Designing a nanobody against the cobalamin biosynthesis protein CbiX

A protein surface that mixes charged and nonpolar side chains poses a double problem. A binder must cover the nonpolar groups while finding partners for the charges it takes out of water. The target here, CbiX from Planctomycetia, presents such a surface, with glutamates and arginines among valines and a phenylalanine. Nothing described here has been measured; every structure and outcome is computed.

Target sequence: MTATNAILLIAHGSRRAEANADLNHLAEQIRQRGRYAIVETAYLELAEPDIETGGVRCVERGASQVTLLPYFLSPGVHVREDLIEARETLSKRFPEVAFRVAEPLGRHPLLIDIVEQRAQECEAVEPAHS

Starting nanobody: QVQLQESGGGLVQAGGSLRLSCAASGTISSKYYAGWYRQAPGKEREFVAAITSSGVTRYADSVKGRFTISRDNAKNTVYLQMNSLKPEDTAVYYCAVLLLSPTRSKVKEYWGQGTQVTVSS

Predicted starting complex, target first:
């Protein structure tokens, strides 16, 4: 019937709450743009919720399709395997919902703009001279 | 703690109807996802229907148009109206509830004991 697409943003997780808060901020910004009404966050370790609980949150909010989106530049082999296993587990639990794993941020062309902007921010600050 | 009790199963002729109920006991103040699953002898348990706390419903293709899931939040009860029953619908039907904690950071899963539905030709 009507497809409702959700994004599950997945970060590594941190014991430091402010590091985890960055992911929640991104989720809220994506929701505010209005293309995705369902955006949830999850963590591989060290923070709640885990990926499976994050998937359940998406489904409970009414998602029929959920993208497990790794918020990493380059996940290692073990992390990629964990994401695939999480997709399989969620798919068995909710056979009525489609789960898929997105490509990581990696080589996305928009990263060029981000890198240049960060560098320019440092260049705008006058260096100290001794 | 939450306990789930299914009722409404039984023997019915093909083409008939049954209404299953799943009553939850205990405190259910959190949002929850509820579903019906069934298991025929010698087969794996399969998904039948589900409903979210906001009323969004999902159905297996084999039951679409014949079965309707609903919920009564005041009674903490989930229903499965089964119409146009076929012998292939014969199975033990299980209710399951997924409760999210108040912060939605944890999930607890509960299952009922099952109720037999037998559809004779």
């Amino acid at each position: 019937m009507t497809a409702t697409n959700a994004i599950l943003l997945i970060a590594h997780g941190s014991r430091r709450a402010e590091a985890n808060a960055d992911l929640n901020h991104l989720a809220e910004q994506i929701r505010q743009r209005g293309r995705y009404a369902i955006v949830e966050t999850a963590y591989l370790e060290l923070a709640e919720p885990d990926i499976e609980t994050g998937g359940v949150r998406c489904v409970e909010r009414g998602a029929s399709q959920v993208t497990l989106l790794p918020y990493f530049l380059s996940p290692g082999v073990h992390v990629r395997e964990d994401l695939i296993e999480a997709r399989e587990t969620l798919s068995k639990r909710f056979p009525e919902v489609a789960f898929r794993v997105a490509e990581p941020l990696g080589r996305h062309p928009l990263l060029i703009d981000i890198v240049e902007q960060r560098a320019q921010e440092c260049e705008a600050v006058e260096p100290a001279h001794s | 703690q939450v306990q789930l009790q299914e009722s409404g199963g039984g023997l019915v002729q093909a083409g008939g109807s049954l209404r299953l109920s799943c009553a939850a006991s205990g405190t259910i103040s959190s949002k929850y996802y509820a579903g019906w699953y069934r298991q025929a002898p010698g087969k794996e348990r399969e998904f039948v229907a589900a409903i979210t706390s906001s009323g969004v419903t999902r159905y297996a293709d084999s039951v679409k148009g014949r079965f309707t899931i609903s919920r009564d939040n005041a009674k903490n009860t989930v229903y499965l109206q089964m119409n146009s029953l076929k012998p292939e619908d014969t199975a033990v039907y299980y209710c399951a509830v997924l409760l999210l904690s108040p912060t939605r950071s944890k999930v607890k899963e509960y299952w009922g004991q099952g109720t037999q539905v037998t559809v004779s030709s």

Residues are numbered sequentially along each chain, without an antibody numbering scheme. Each trial mutates the nanobody and compares it with the reference, the best design so far, which is initially the starting sequence.

Trial 1 changes threonine 52 to arginine in CDR2, where the threonine packs against the target's Glu60. The variant is expected to be a much weaker binder. It has no reliable pose, but arginine may be too long for this spot despite its complementary charge.

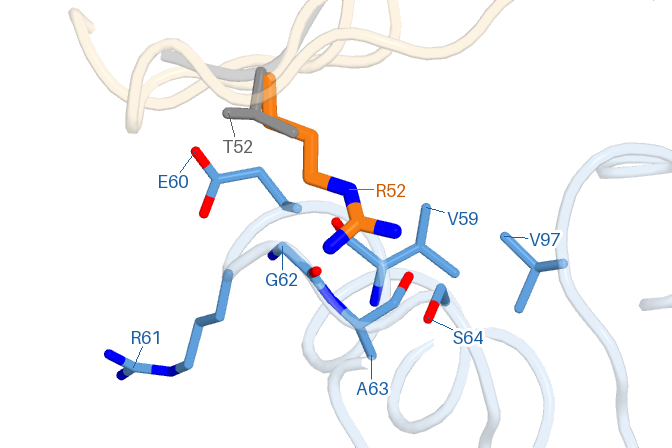
Threonine 52 to arginine, overlaid on the reference pose near Val59, Glu60 and Arg61, with the old side chain gray, the new one orange and target residues blue. Each close-up shows one of several predicted models, with close polar atoms joined by dashes; the discussion ignores those that don't recur across predictions.

Trial 2 pairs tyrosine 32 to serine in CDR1 with valine 56 to alanine in CDR2. The original residues only graze the target's Glu60 and Gly62, respectively. Predicted affinity decreases sharply, and the binding geometry becomes uncertain. Such slight contacts hardly explain the loss; either residue might support its loop.

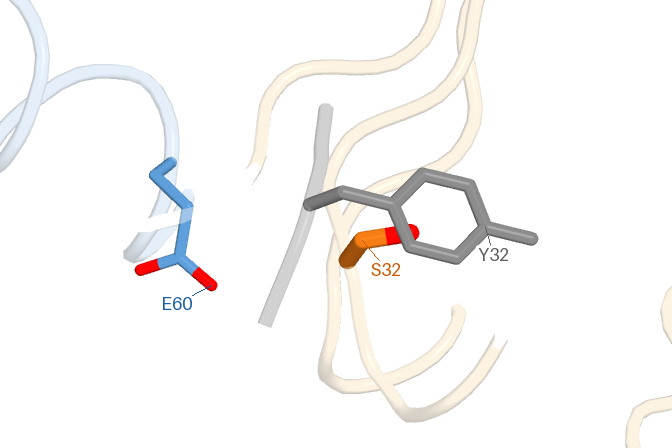
Tyrosine 32 to serine, beside the target's Glu60.

Trial 3 mutates serine 53 to arginine, replacing a CDR2 hydrogen bond partner of the target's Glu60. The design ranks far lower and cannot be placed confidently. A short hydroxyl side chain probably fits where a long cation cannot.

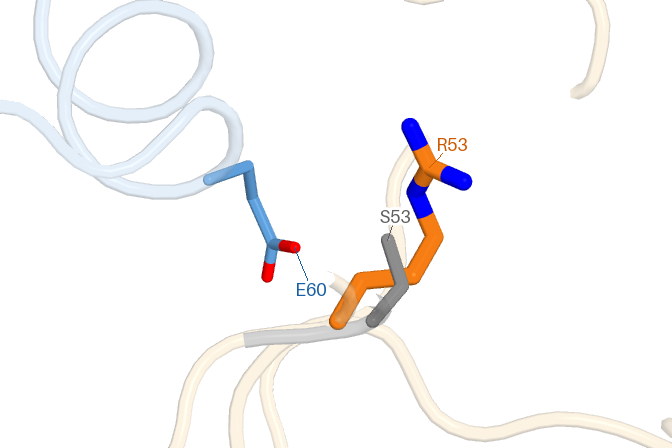
Serine 53 to arginine, beside the target's Glu60.

Trial 4 combines valine 56 to asparagine, at the light contact with the target's Gly62, and threonine 103 to serine, at a CDR3 position without steady contact. The variant is predicted to bind far more weakly, with no dependable pose. The nanobody's Val56 again falls under suspicion, although neither trial isolates it.

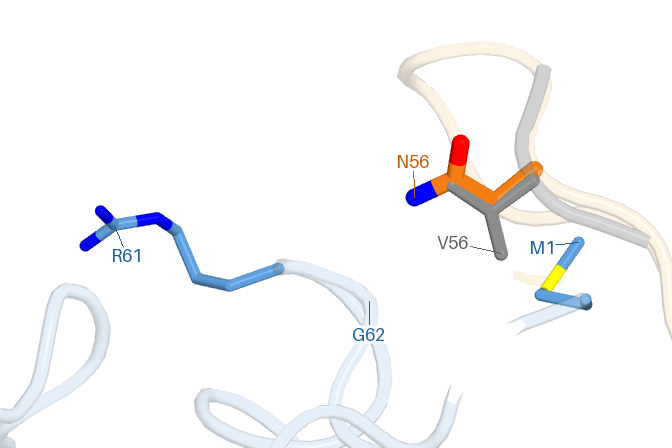
Valine 56 to asparagine, near the target's Met1, Arg61 and Gly62.

Trial 5 makes tyrosine 33 to glutamine and arginine 58 to glycine. In CDR1, Tyr33 packs on the target's Val59, Glu60 and Phe94 and hydrogen bonds to Glu96. In CDR2, Arg58 hydrogen bonds to the target backbone at Gly62 and Ala63 and rests against Ser64 and Glu96. The pair is predicted to weaken binding greatly. No trustworthy complex emerges, and losing either well-connected side chain could be responsible.

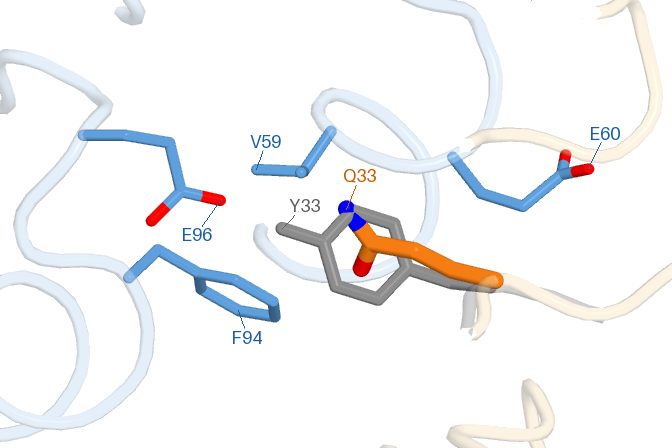
Tyrosine 33 to glutamine, overlaid on the reference pose among the target's Val59, Glu60, Phe94 and Glu96.

Trial 6 joins tyrosine 33 to histidine with arginine 104 to tyrosine. This CDR3 arginine forms a salt bridge with the target's Glu60 and meets Arg57 through packing and a backbone hydrogen bond, although it lies near the like charges of Arg57 and Arg61. The variant ranks much lower, its placement unresolved. Histidine may lack tyrosine's reach, and the salt bridge is no longer possible.

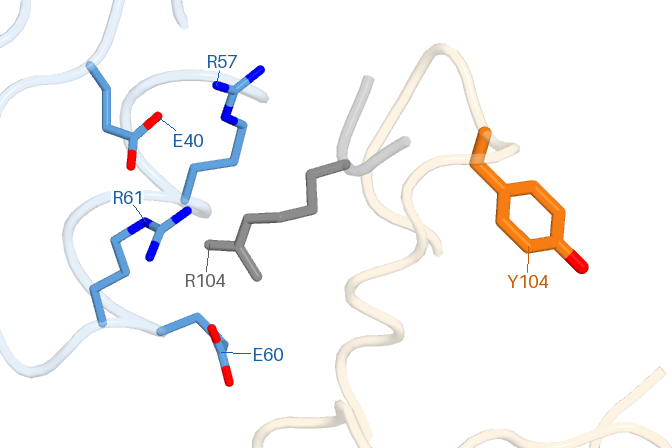
Arginine 104 to tyrosine, overlaid on the reference pose near the target's Arg57, Glu60 and Arg61.

Trial 7 changes serine 105 to aspartate in CDR3, where the serine packs against and hydrogen bonds to the target's Glu48. Predicted affinity decreases. The pose is uncertain, but repulsion between neighboring carboxylates is a plausible cause.

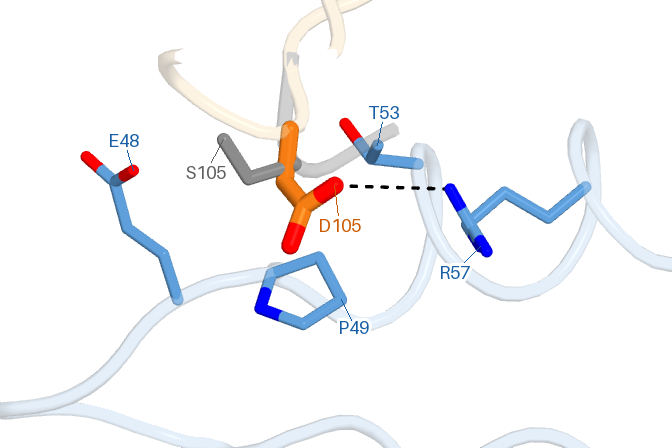
Serine 105 to aspartate, near the target's Glu48, Pro49, Thr53 and Arg57.

Trial 8 tests tyrosine 33 to serine with arginine 104 to proline, altering the contacts around the target's Phe94 and Arg57. This is expected to be a far weaker binder, and no convincing pose is found. Serine lacks the ring, while proline removes a charge and constrains the backbone; their effects cannot be separated.

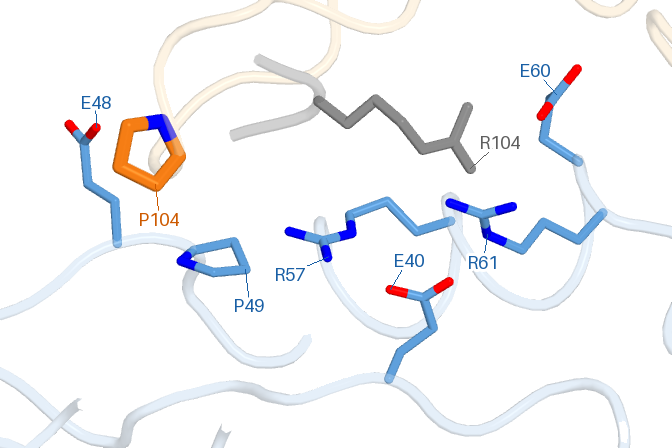
Arginine 104 to proline, overlaid on the reference pose near the target's Arg57, Glu60 and Arg61.

Trial 9 makes lysine 31 to serine, at a CDR1 position that brushes the target's Glu60, and serine 105 to threonine, opposite Glu48. The variant is predicted to bind more tightly and becomes the reference. Ser31 still brushes Glu60, and Thr105 packs on Glu48 without the hydrogen bond. The nanobody's Leu100 gains contact with the target's Val56, while its Phe47 loses contact with Pro95. Adjusted CDR3 packing may help, but neither mutation can be credited alone.

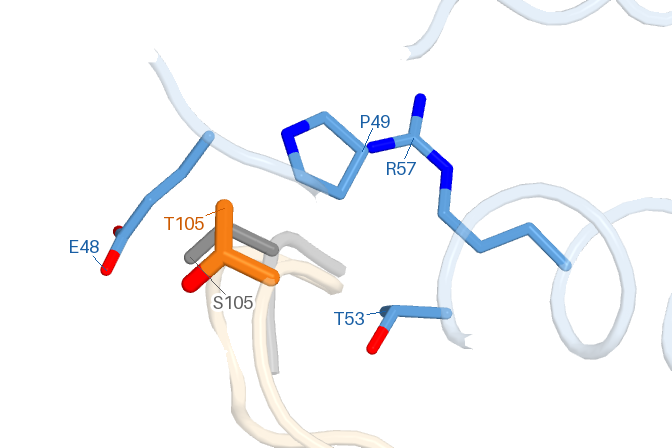
Serine 105 to threonine, near the target's Glu48, Pro49, Thr53 and Arg57.

Trial 10 mutates leucine 98 to asparagine in CDR3, where the leucine lies against the target's Arg93 and Phe94. Predicted affinity increases greatly, and this design becomes the reference. Asn98 keeps only the Phe94 contact, but the framework's Tyr37 now packs on the target's Pro95 and hydrogen bonds to Glu96, and the nanobody's Glu109 packs on Arg93. A more polar residue apparently lets its neighbors settle closer to the target.

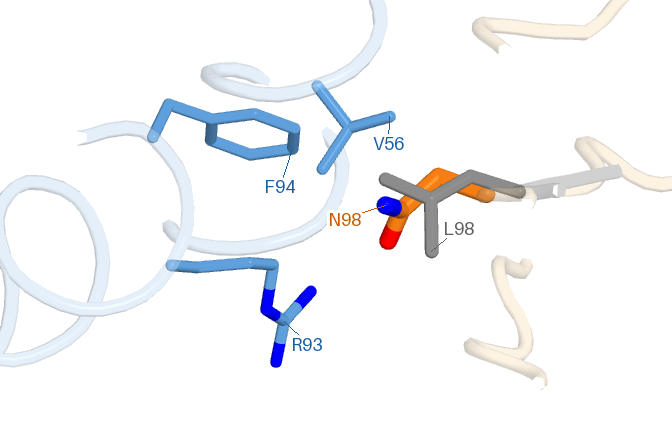
Leucine 98 to asparagine, near the target's Val56, Arg93 and Phe94.

Trial 11 changes serine 54 to aspartate, at a CDR2 position with no lasting target contact. The variant ranks far lower and has no well-defined pose. Direct contacts offer no explanation, though the charge might disturb the loop or disfavor its approach to the target's Glu60.

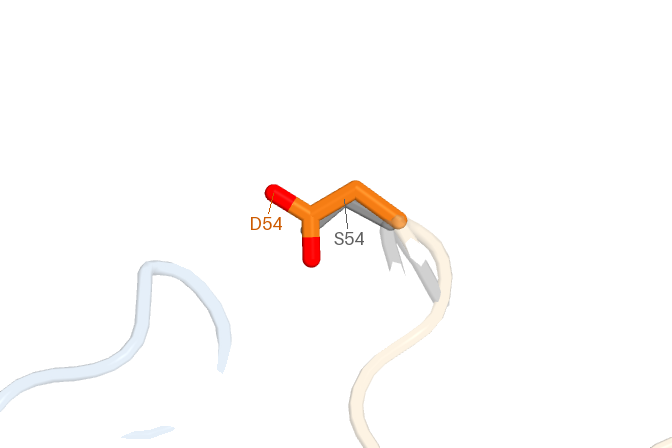
Serine 54 to aspartate, overlaid on the reference pose, with no target residue close enough to draw.

Trial 12 makes arginine 104 to leucine. In this reference, the arginine forms salt bridges with the target's Glu40 and Glu60 while lying against Arg57. The mutation is predicted to weaken binding. Leucine preserves the packing and backbone hydrogen bond with Arg57, which suggests that the lost salt bridges outweigh any relief from repulsion.

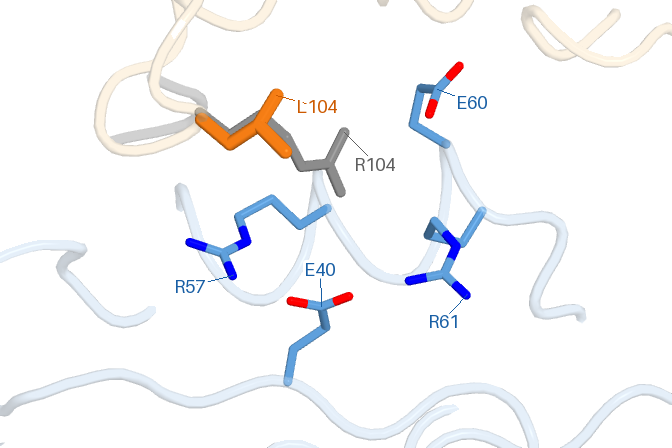
Arginine 104 to leucine, near the target's Glu40, Arg57, Glu60 and Arg61.

Trial 13 changes glutamate 109 to tyrosine, replacing a CDR3 residue that packs on the target's Arg93 and pairs with its charge. The design is predicted to bind much more weakly and cannot be positioned reliably. A neutral ring seems a poor substitute for the salt bridge.

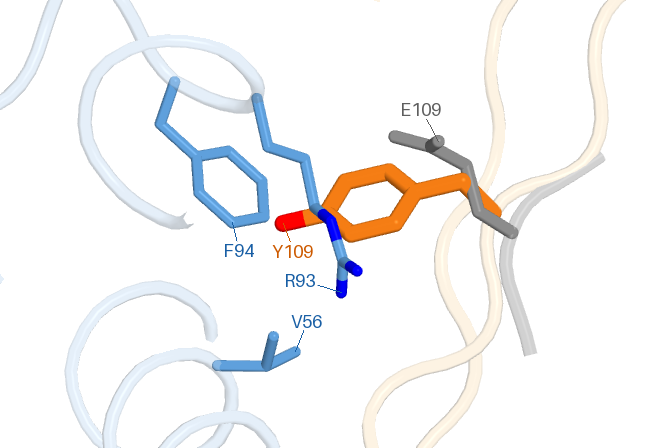
Glutamate 109 to tyrosine, overlaid on the reference pose near the target's Val56, Arg93 and Phe94.

Trial 14 mutates threonine 52 to alanine, revisiting the contact with the target's Glu60. Predicted affinity decreases steeply, leaving the pose in doubt. Since larger and smaller replacements both fare poorly, threonine's particular shape or hydroxyl probably matters.

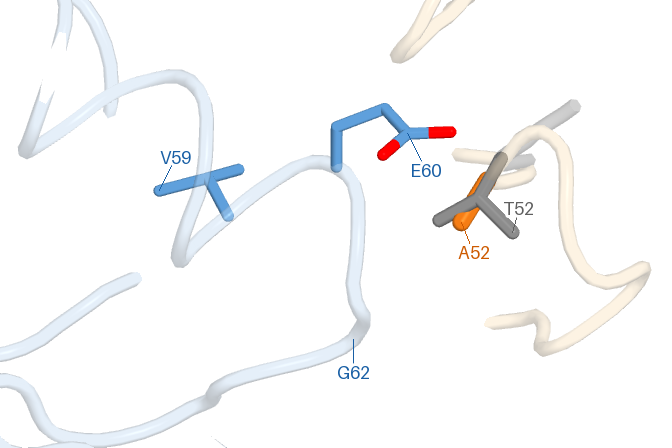
Threonine 52 to alanine, overlaid on the reference pose near the target's Val59, Glu60 and Gly62.

Trial 15 combines serine 54 to aspartate, away from direct contact, with valine 107 to phenylalanine in CDR3. The valine packs on the target's Thr53 and Val56. The variant ranks much lower, without a credible pose. Asp54 alone already causes a large drop, so this says little about phenylalanine.

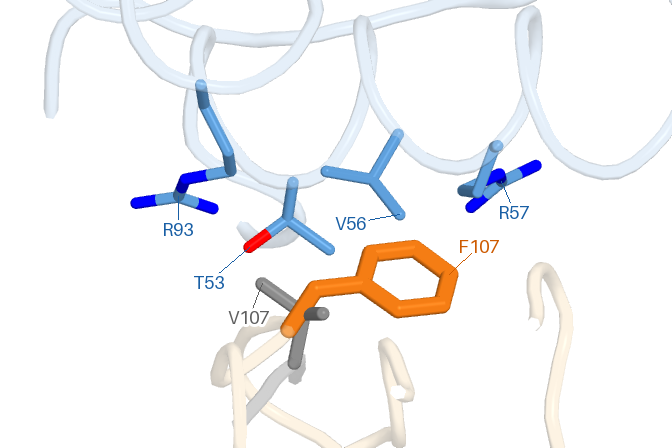
Valine 107 to phenylalanine, overlaid on the reference pose near the target's Thr53, Val56, Arg57 and Arg93.

Trial 16 pairs leucine 99 to aspartate, at a CDR3 position without steady contact, with valine 107 to tyrosine, facing the target's Thr53 and Val56. The pair is predicted to strengthen binding and is carried forward. Tyr107 retains the valine's contacts and adds packing and a hydrogen bond with the target's Glu52, while the nanobody's Ser53 gains a backbone hydrogen bond to Glu60. Asp99 makes no steady contact. Tyrosine's reach is a likely explanation, although an indirect contribution from aspartate remains possible.

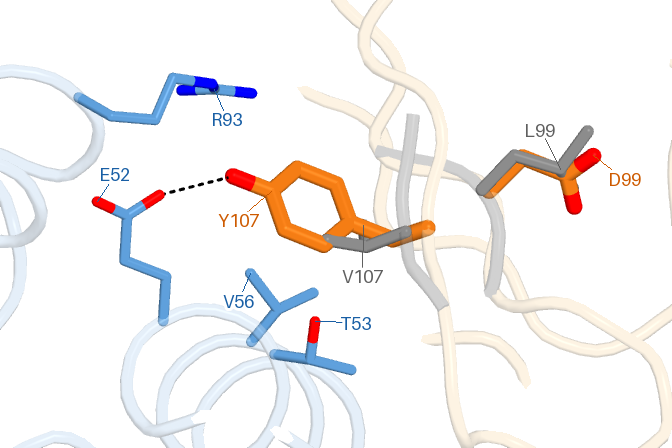
Valine 107 to tyrosine and leucine 99 to aspartate, with the target's Glu52, Thr53, Val56 and Arg93.

This design is the best overall, carrying Ser31, Asn98, Asp99, Thr105 and Tyr107. It ranks far higher than the start and has a confidently predicted interface.

Final nanobody: QVQLQESGGGLVQAGGSLRLSCAASGTISSSYYAGWYRQAPGKEREFVAAITSSGVTRYADSVKGRFTISRDNAKNTVYLQMNSLKPEDTAVYYCAVNDLSPTRTKYKEYWGQGTQVTVSS

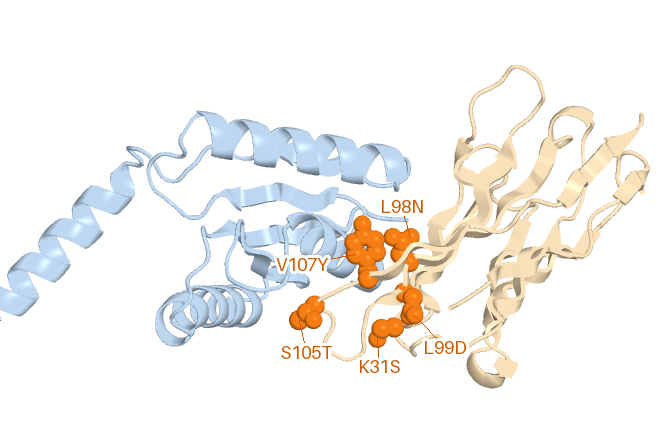
The final complex, with the target pale blue, the nanobody pale orange and the mutated side chains as orange spheres.

The predictions favor a binder that surrounds the target's Glu60 with compact hydroxyl residues, Thr52 and Ser53, and a positive charge from Arg104. The target's nonpolar groups are covered by the nanobody's Tyr33, at Val59 and Phe94, and by Leu100 and Tyr107, at Val56, with each tyrosine also reaching a glutamate. The target's Arg93 suits polar partners: it forms a salt bridge with Glu109 and, in the final model, hydrogen bonds with Asn98 and Tyr37. Opposite the target's Glu48, the modelled interface places a neutral Thr105 beside a positive Lys106.

The predictions disfavor arginine at nanobody positions 52 and 53, alanine at 52, aspartate at 54 and 105, and neutral replacements for the charges at 104 and 109. They also suggest keeping the nanobody's Tyr32, Tyr33, Val56 and Arg58, although that evidence comes only from paired mutations.